Q: The target is the host attachment protein from Bacteriovoracales: MHRSWVVVASKSNARIYERKKRNTLKLIKSLENPRIKLKEGEVNSDRHGSMANSSAHGYQSFTPKKTNKQHREELFAKEINQFLNQNHDKHNFDELVIVAENSFLGVIRNNLNSKLNKQVSNYLNKDLGNLPDSEIEKIMAA

The starting minibinder is: DEEEDDLFEEFYRYVRRESRRMEQLGPDSENSIELTRREFLLSSFAFAFEKLREAKRDGASSDTLRFYRRRLRRLRRALLA

Co-folded model of the target and the binder:
Amino acid sequence: MHRSWVVVASKSNARIYERKKRNTLKLIKSLENPRIKLKEGEVNSDRHGSMANSSAHGYQSFTPKKTNKQHREELFAKEINQFLNQNHDKHNFDELVIVAENSFLGVIRNNLNSKLNKQVSNYLNKDLGNLPDSEIEKIMAA
Amino acid sequence: DEEEDDLFEEFYRYVRRESRRMEQLGPDSENSIELTRREFLLSSFAFAFEKLREAKRDGASSDTLRFYRRRLRRLRRALLA
């Protein structure tokens, strides 16, 4: 039986659905980026640069390090991909549709392994993360 | 089925033109459920056609080709409705 999963992701959350008969979606998993509030971003700033070392790499000249924002986005994309890998290994889906706005879609794609990438039947460059499940269903259940 | 695949290729060219036109629309059009659904259907058709071409080139099974042709038929019908 062909099972199709739809991932609707943003930098802050992801909802993963299975497409069912009669043009419906069933929510399989909801993930949130474990980002701490921006006021606690002061703490992150202290830990990542301003407190310990104002030139984080000292005298060494090399490629710039990732920003804290980019790192959090990559960690979240890896969490999404880990969930997808685990369920692919269990044979829970045969096809994958991924929806996200352009910059985060790129991060997700960069973190997909080759076996998951082969399962992707569509990428949609849209930010649908704020739509209720019923509206996602109207768009994606076809 | 060569004839049907040629019709899908012609429709694919329409799909690609329409997708480019929709990408040029302003943010207000991106908020429409109906327009977003249309973009998804267009993208889905394009992807399925590209997969059919890959499958034919790679000598995939007749079941695989039938799967993509069936999907293309359904997507074209949805886009023409």

A: All structures and binding outcomes discussed here are computed predictions, not measurements.

Q: What does Phe47→Met + Arg71→Lys do to the binder?

A: Phe47, in helix 2, rests against target Ser121. Arg71, in helix 3, forms a salt bridge with target Glu95 but lies near the target's positive Arg19. The variant ranks higher and becomes the current lead. Met47 reaches both Ser121 and Asn122 of the target, while Lys71 keeps the bridge without the close like charge. Either change could explain the gain.

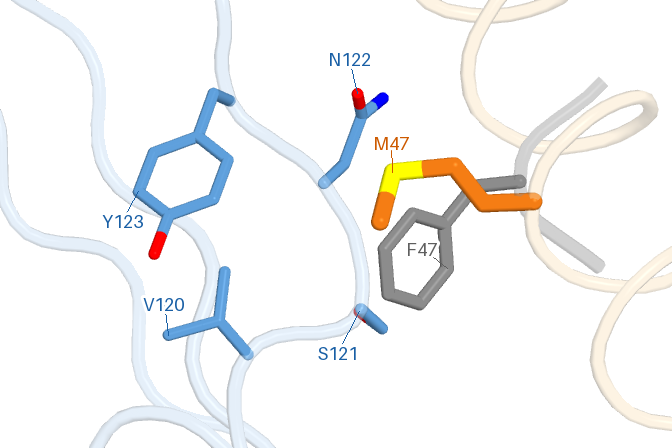
Phe47→Met beside target Ser121 and Asn122, with the old side chain gray, the new one orange and target residues blue. Throughout, dashed lines are the polar contacts of just the one model drawn; the discussion ignores those that don't recur across predictions.

Q: What about Leu41→Phe + Arg74→Gln?

A: Leu41, in helix 2, grazes the target's terminal Ala141 and Ala142, and Arg74, in helix 3, leans on Ala142. This pair ranks lower. Phe41 makes only glancing contacts, Gln74 has no lasting partner, and binder Thr36 loses target Leu128. The ring probably cannot replace the lost packing.

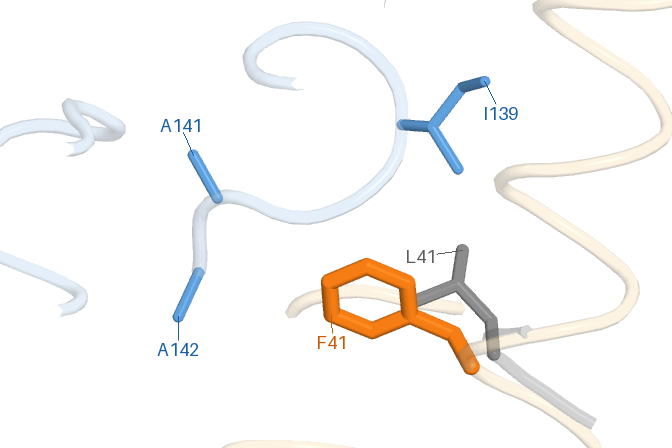
Leu41→Phe near target Ile139, Ala141 and Ala142.

Q: And Leu41→Glu + Leu75→Val?

A: Both leucines brush the target's end, Leu75 from helix 3 at Ala142. The variant ranks far lower, with no reliably predicted binding arrangement. Such faint contacts don't explain so large a drop.

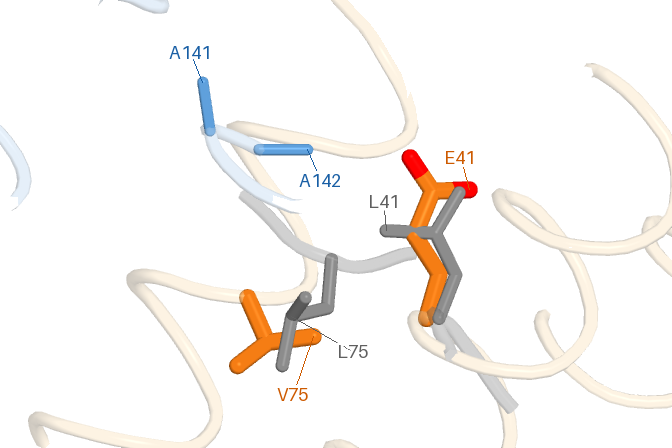
Leu41→Glu + Leu75→Val near target Ala141 and Ala142.

Q: How does Ile33→Trp + Thr36→Met fare?

A: In helix 2, Ile33 meets target Glu135 and Ile139, and Thr36 meets target Lys126, Leu128 and Ile139. The result ranks far lower. Trp33 trades Glu135 for target Lys138, and Met36 keeps only Ile139. One or both larger side chains may fit poorly around that residue.

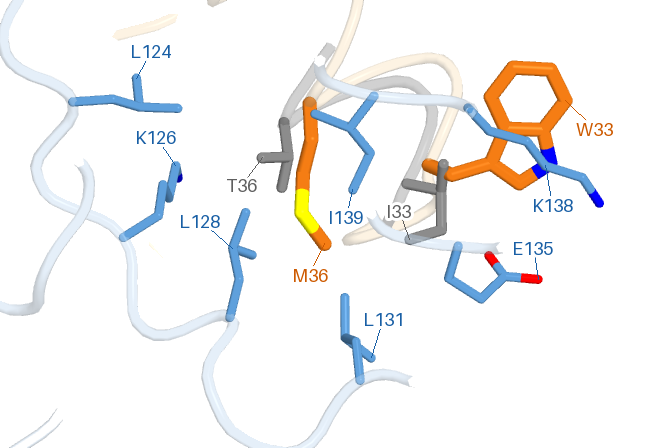
Ile33→Trp + Thr36→Met among target Lys126, Leu128, Glu135, Lys138 and Ile139.

Q: What happens with Arg37→Asn?

A: Arg37, in helix 2, hydrogen-bonds to the target backbone at Lys138 and Ala141 and lies against Ile139 and Ala141. This mutation ranks far lower, and the binder's placement becomes uncertain. In this sequence, the shorter side chain apparently cannot substitute for arginine.

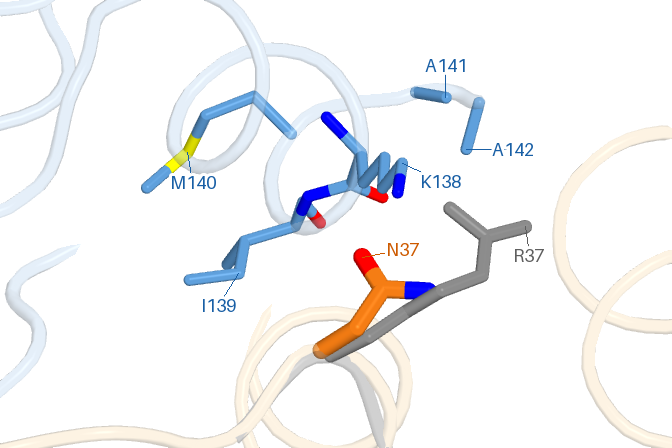
Arg37→Asn, overlaid on the current lead's pose, near target Lys138, Ile139 and Ala141.

Q: And Arg37→Tyr + Phe40→Ile?

A: Arg37 supplies those backbone bonds. Phe40, a turn along, nestles against target Val97, Asn122, Leu124, Ile139 and Met140, and its backbone hydrogen-bonds to Asn122. The pair ranks far lower, yielding no dependable model of the complex. Two well-connected residues change together, so either could be responsible.

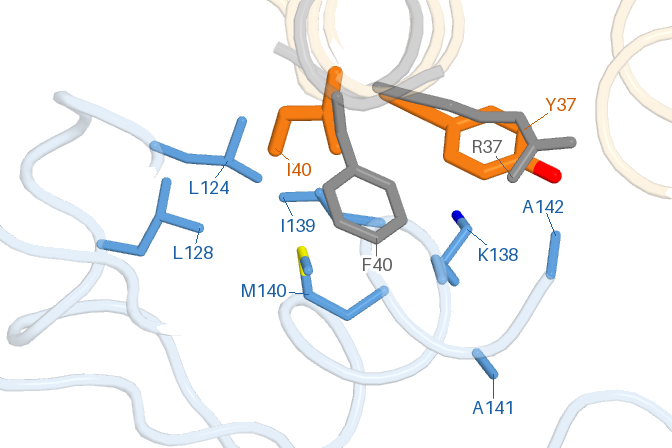
Arg37→Tyr + Phe40→Ile near target Leu124, Lys138, Ile139 and Met140.

Q: What about Arg37→Met?

A: This replaces the arginine bonded to target Lys138 and Ala141, and it ranks lower. Met37 touches only target Ile139, while binder Thr36 and Phe40 lose target Leu128 and Leu124, respectively. Methionine's side chain cannot donate hydrogen bonds, which likely matters beside exposed backbone.

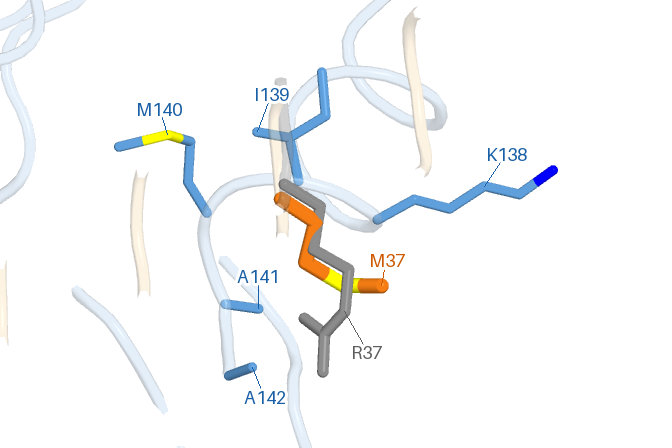
Arg37→Met beside target Lys138, Ile139 and Ala141.

Q: How does Ser44→Met compare?

A: Ser44, in helix 2, hydrogen-bonds to target Asn122. The variant ranks lower. Met44 contacts Asn122 without that bond, although the backbone of binder Ser43 gains one to it. A small polar residue seems better suited here.

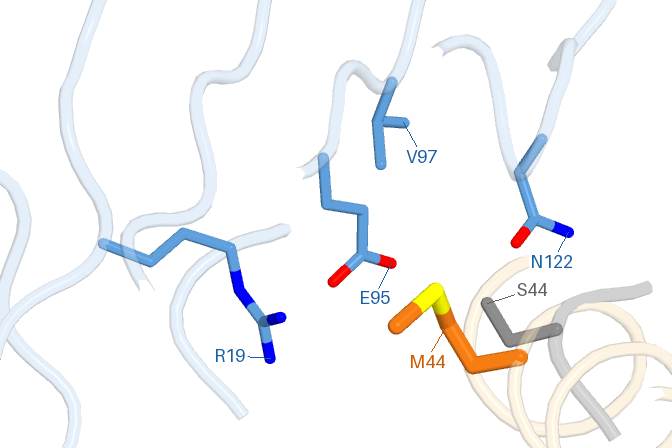
Ser44→Met near target Arg19, Glu95, Val97 and Asn122.

Q: What comes of Arg37→Leu + Met47→His?

A: Arg37 engages the backbone near the target's end, and Met47 covers target Ser121 and Asn122. Together the mutations rank lower. Leu37 retains only target Ile139, while His47 adds a hydrogen bond to Ser121's backbone but leaves Asn122. The bonds lost at position 37 may outweigh that addition.

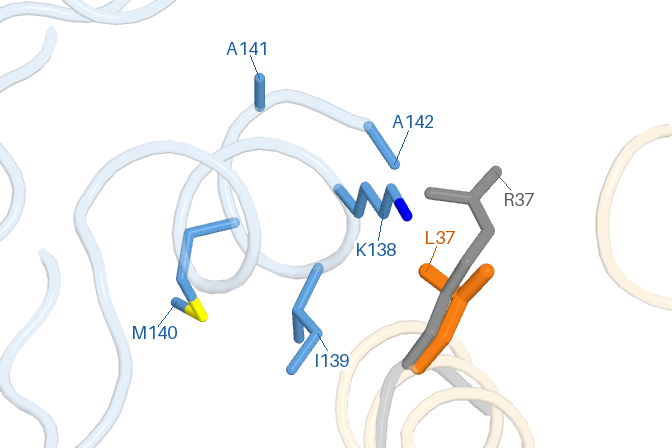
Arg37→Leu beside target Lys138, Ile139 and Ala141.

Q: And Phe40→Leu + Leu75→Phe?

A: Phe40 occupies the largely hydrophobic patch around target Val97 and Met140, whereas Leu75 only skims target Ala142. This variant ranks far lower. Leu40 loses target Val97 and Asn122, binder Met47 loses target Ser121, and Phe75 remains peripheral. Losing the ring at position 40 is the likelier cause, though it isn't isolated.

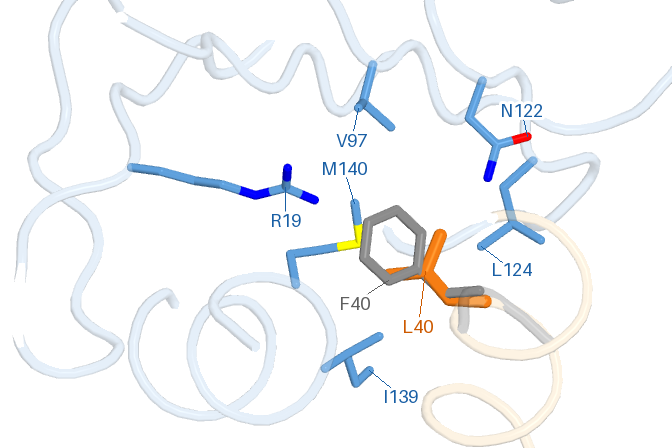
Phe40→Leu among target Val97, Asn122, Leu124 and Met140.

Q: What does Thr36→Ile + Arg37→Asn give?

A: Thr36 touches target Lys126, Leu128 and Ile139, and Arg37 bonds to the target backbone at Lys138 and Ala141. The combination ranks higher and becomes the current lead. Ile36 keeps Lys126 and Ile139, and Asn37 hydrogen-bonds to the backbone of Lys138, Ile139 and Ala141. Binder Leu41 settles onto target Ala142, while binder Phe40 loses target Leu124. Since Arg37→Asn alone ranks far lower, the more hydrophobic Ile36 may help seat the helix where the short amide can reach its partners.

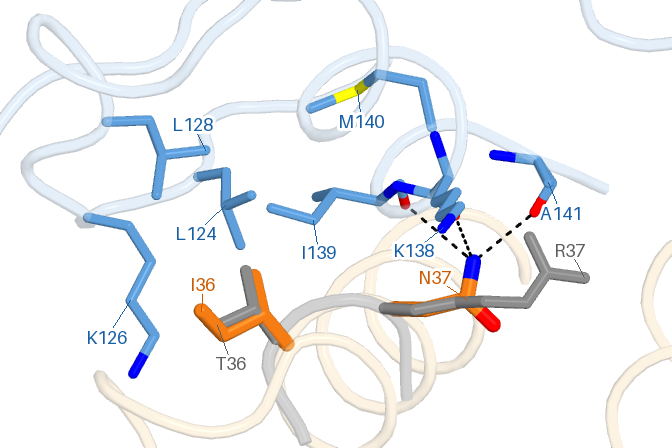
Thr36→Ile + Arg37→Asn near target Lys126, Lys138, Ile139 and Ala141.

Q: What about Asn37→Ile + Ser43→Thr?

A: Asn37 makes those backbone bonds, and Ser43, in helix 2, hydrogen-bonds to target Asn122. Against the current lead, this ranks lower. Thr43 preserves its bond, but Ile37 merely rests on target Ile139, and packing shifts around binder Ile33, Phe40 and Met47. The missing amide is a plausible cause.

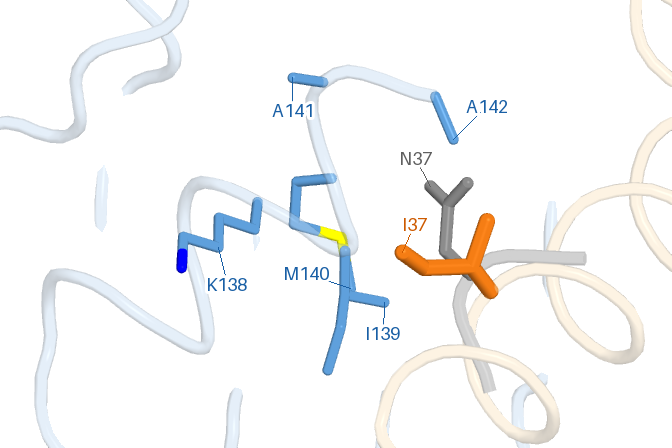
Asn37→Ile beside target Lys138, Ile139 and Ala141.

Q: And Ser43→Gly?

A: This removes the hydroxyl bonded to target Asn122. The variant ranks higher and is carried forward as the current lead. Gly43 hardly contacts target Ser121 and Asn122, but binder Lys51 gains a hydrogen bond to the backbone of target Val120. Dropping the side chain may let the helix settle more favorably there.

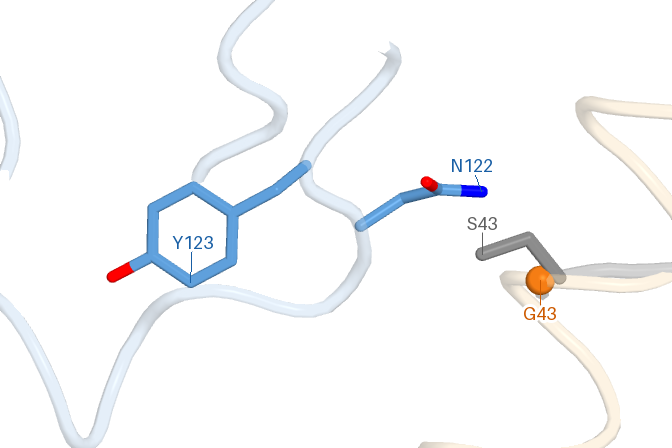
Ser43→Gly beside target Asn122 and Tyr123.

Q: How does Ile33→Leu + Ser44→Tyr do?

A: Ile33 lies against the target helix at Glu135, Lys138 and Ile139, and Ser44 bonds to target Asn122. The pair ranks far lower, and the binder cannot be placed with confidence. Tyrosine may crowd position 44, though Leu33 could contribute.

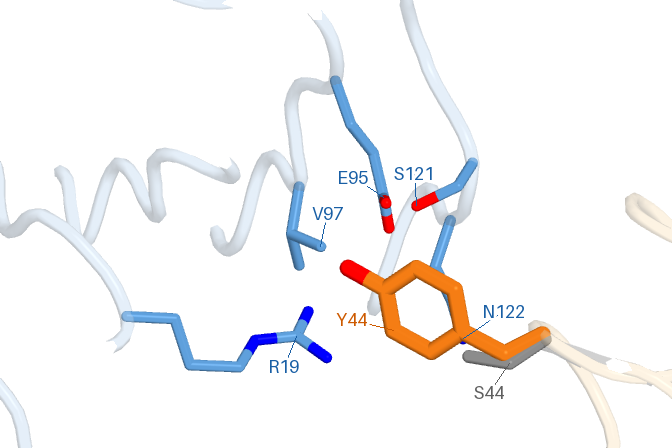
Ser44→Tyr, overlaid on the current lead's pose, near target Glu95, Val97 and Asn122.

Q: What follows from Phe40→Val + Leu41→Tyr?

A: Phe40 now contacts target Val97, Asn122 and Met140, and Leu41 contacts target Ala142. This ranks far lower, with no trustworthy arrangement to inspect. Valine is probably too short to span the ring's patch, but tyrosine's effect cannot be separated.

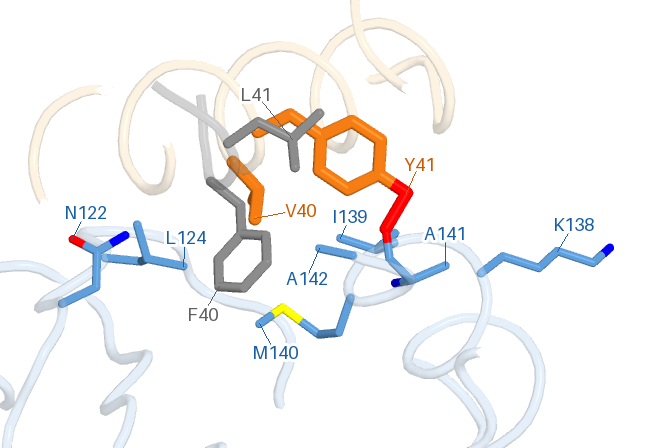
Phe40→Val + Leu41→Tyr near target Asn122, Met140 and Ala142.

Q: And Ser44→Asn?

A: Serine's partner is still target Asn122. The mutation ranks lower. Asn44 both bonds to and presses against that residue, and binder Phe40 regains target Leu124, but binder Asn37 loses its bond to target Lys138. Even modest extra bulk may nudge the helix out of position.

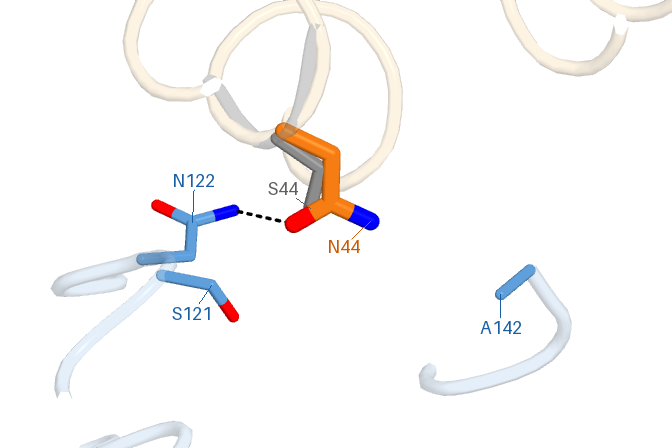
Ser44→Asn near target Ser121, Asn122 and Ala142.

Q: What about Ile33→Met + Asn37→Tyr?

A: Ile33 sits on target Glu135, Lys138 and Ile139, with Asn37 bonded to the nearby target backbone. The variant ranks far lower. Met33 swaps Lys138 for target Leu131, and Tyr37 lies against target Ile139 and Ala142 without hydrogen bonds. Binder Ile36 gains target Leu128, while binder Leu41 loses Ala142. The new packing probably cannot compensate for the lost bonds.

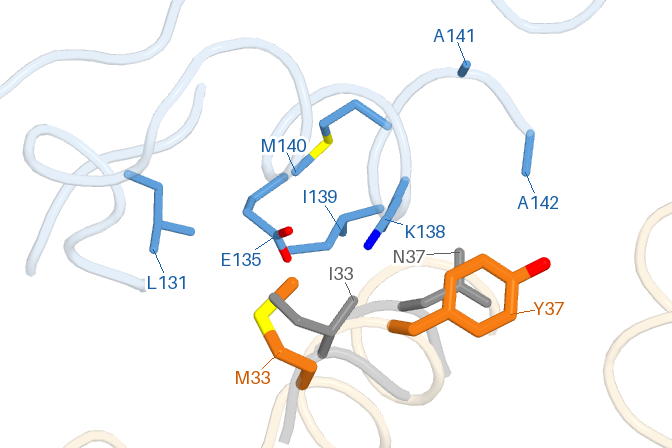
Ile33→Met + Asn37→Tyr near target Leu131, Glu135, Ile139 and Ala142.

Q: Which design is best overall?

A: The one carrying Thr36→Ile + Arg37→Asn + Ser43→Gly + Phe47→Met + Arg71→Lys. It ranks far higher than the start and has a confidently predicted interface: DEEEDDLFEEFYRYVRRESRRMEQLGPDSENSIELINREFLLGSFAMAFEKLREAKRDGASSDTLRFYRRKLRRLRRALLA

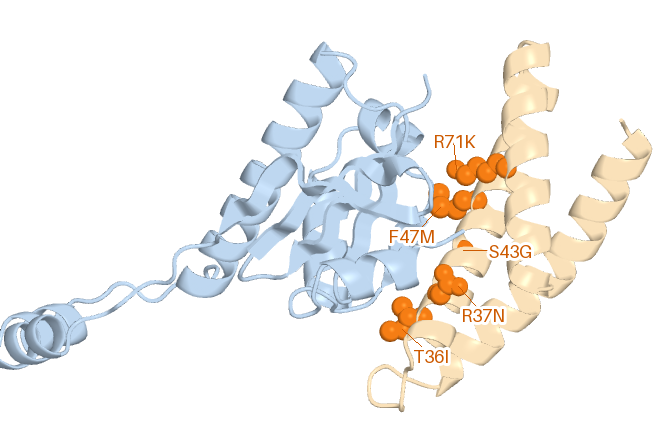
The whole final complex, with the target pale blue, the binder pale orange and side chains that differ from the start as orange spheres.

Q: What does this target want from a binder?

A: The predictions favor an interface carried mainly by helix 2. At its center is aromatic Phe40, against target Val97, Asn122 and Met140. Branched, hydrophobic Ile33 and Ile36 flank target Ile139. Position 37 favors a hydrogen-bond donor that fits the target's terminal backbone: arginine serves alongside Thr36, while asparagine ranks higher only when paired with Ile36.

Near target Asn122, small residues are preferred, with glycine at binder position 43 and serine at 44, followed by flexible Met47. Around the edges, binder Glu39 and Lys71 form salt bridges with target Lys126 and Glu95, binder Lys51 bonds to the target backbone, and binder Leu41 and Arg74 cover target Ala142.

The predictions disfavor hydrophobic or aromatic residues at binder position 37 and larger ones at 44. Smaller aliphatic residues at 40 and replacements for Ile33 or Leu41 also look unfavorable, although that evidence comes only from paired mutations.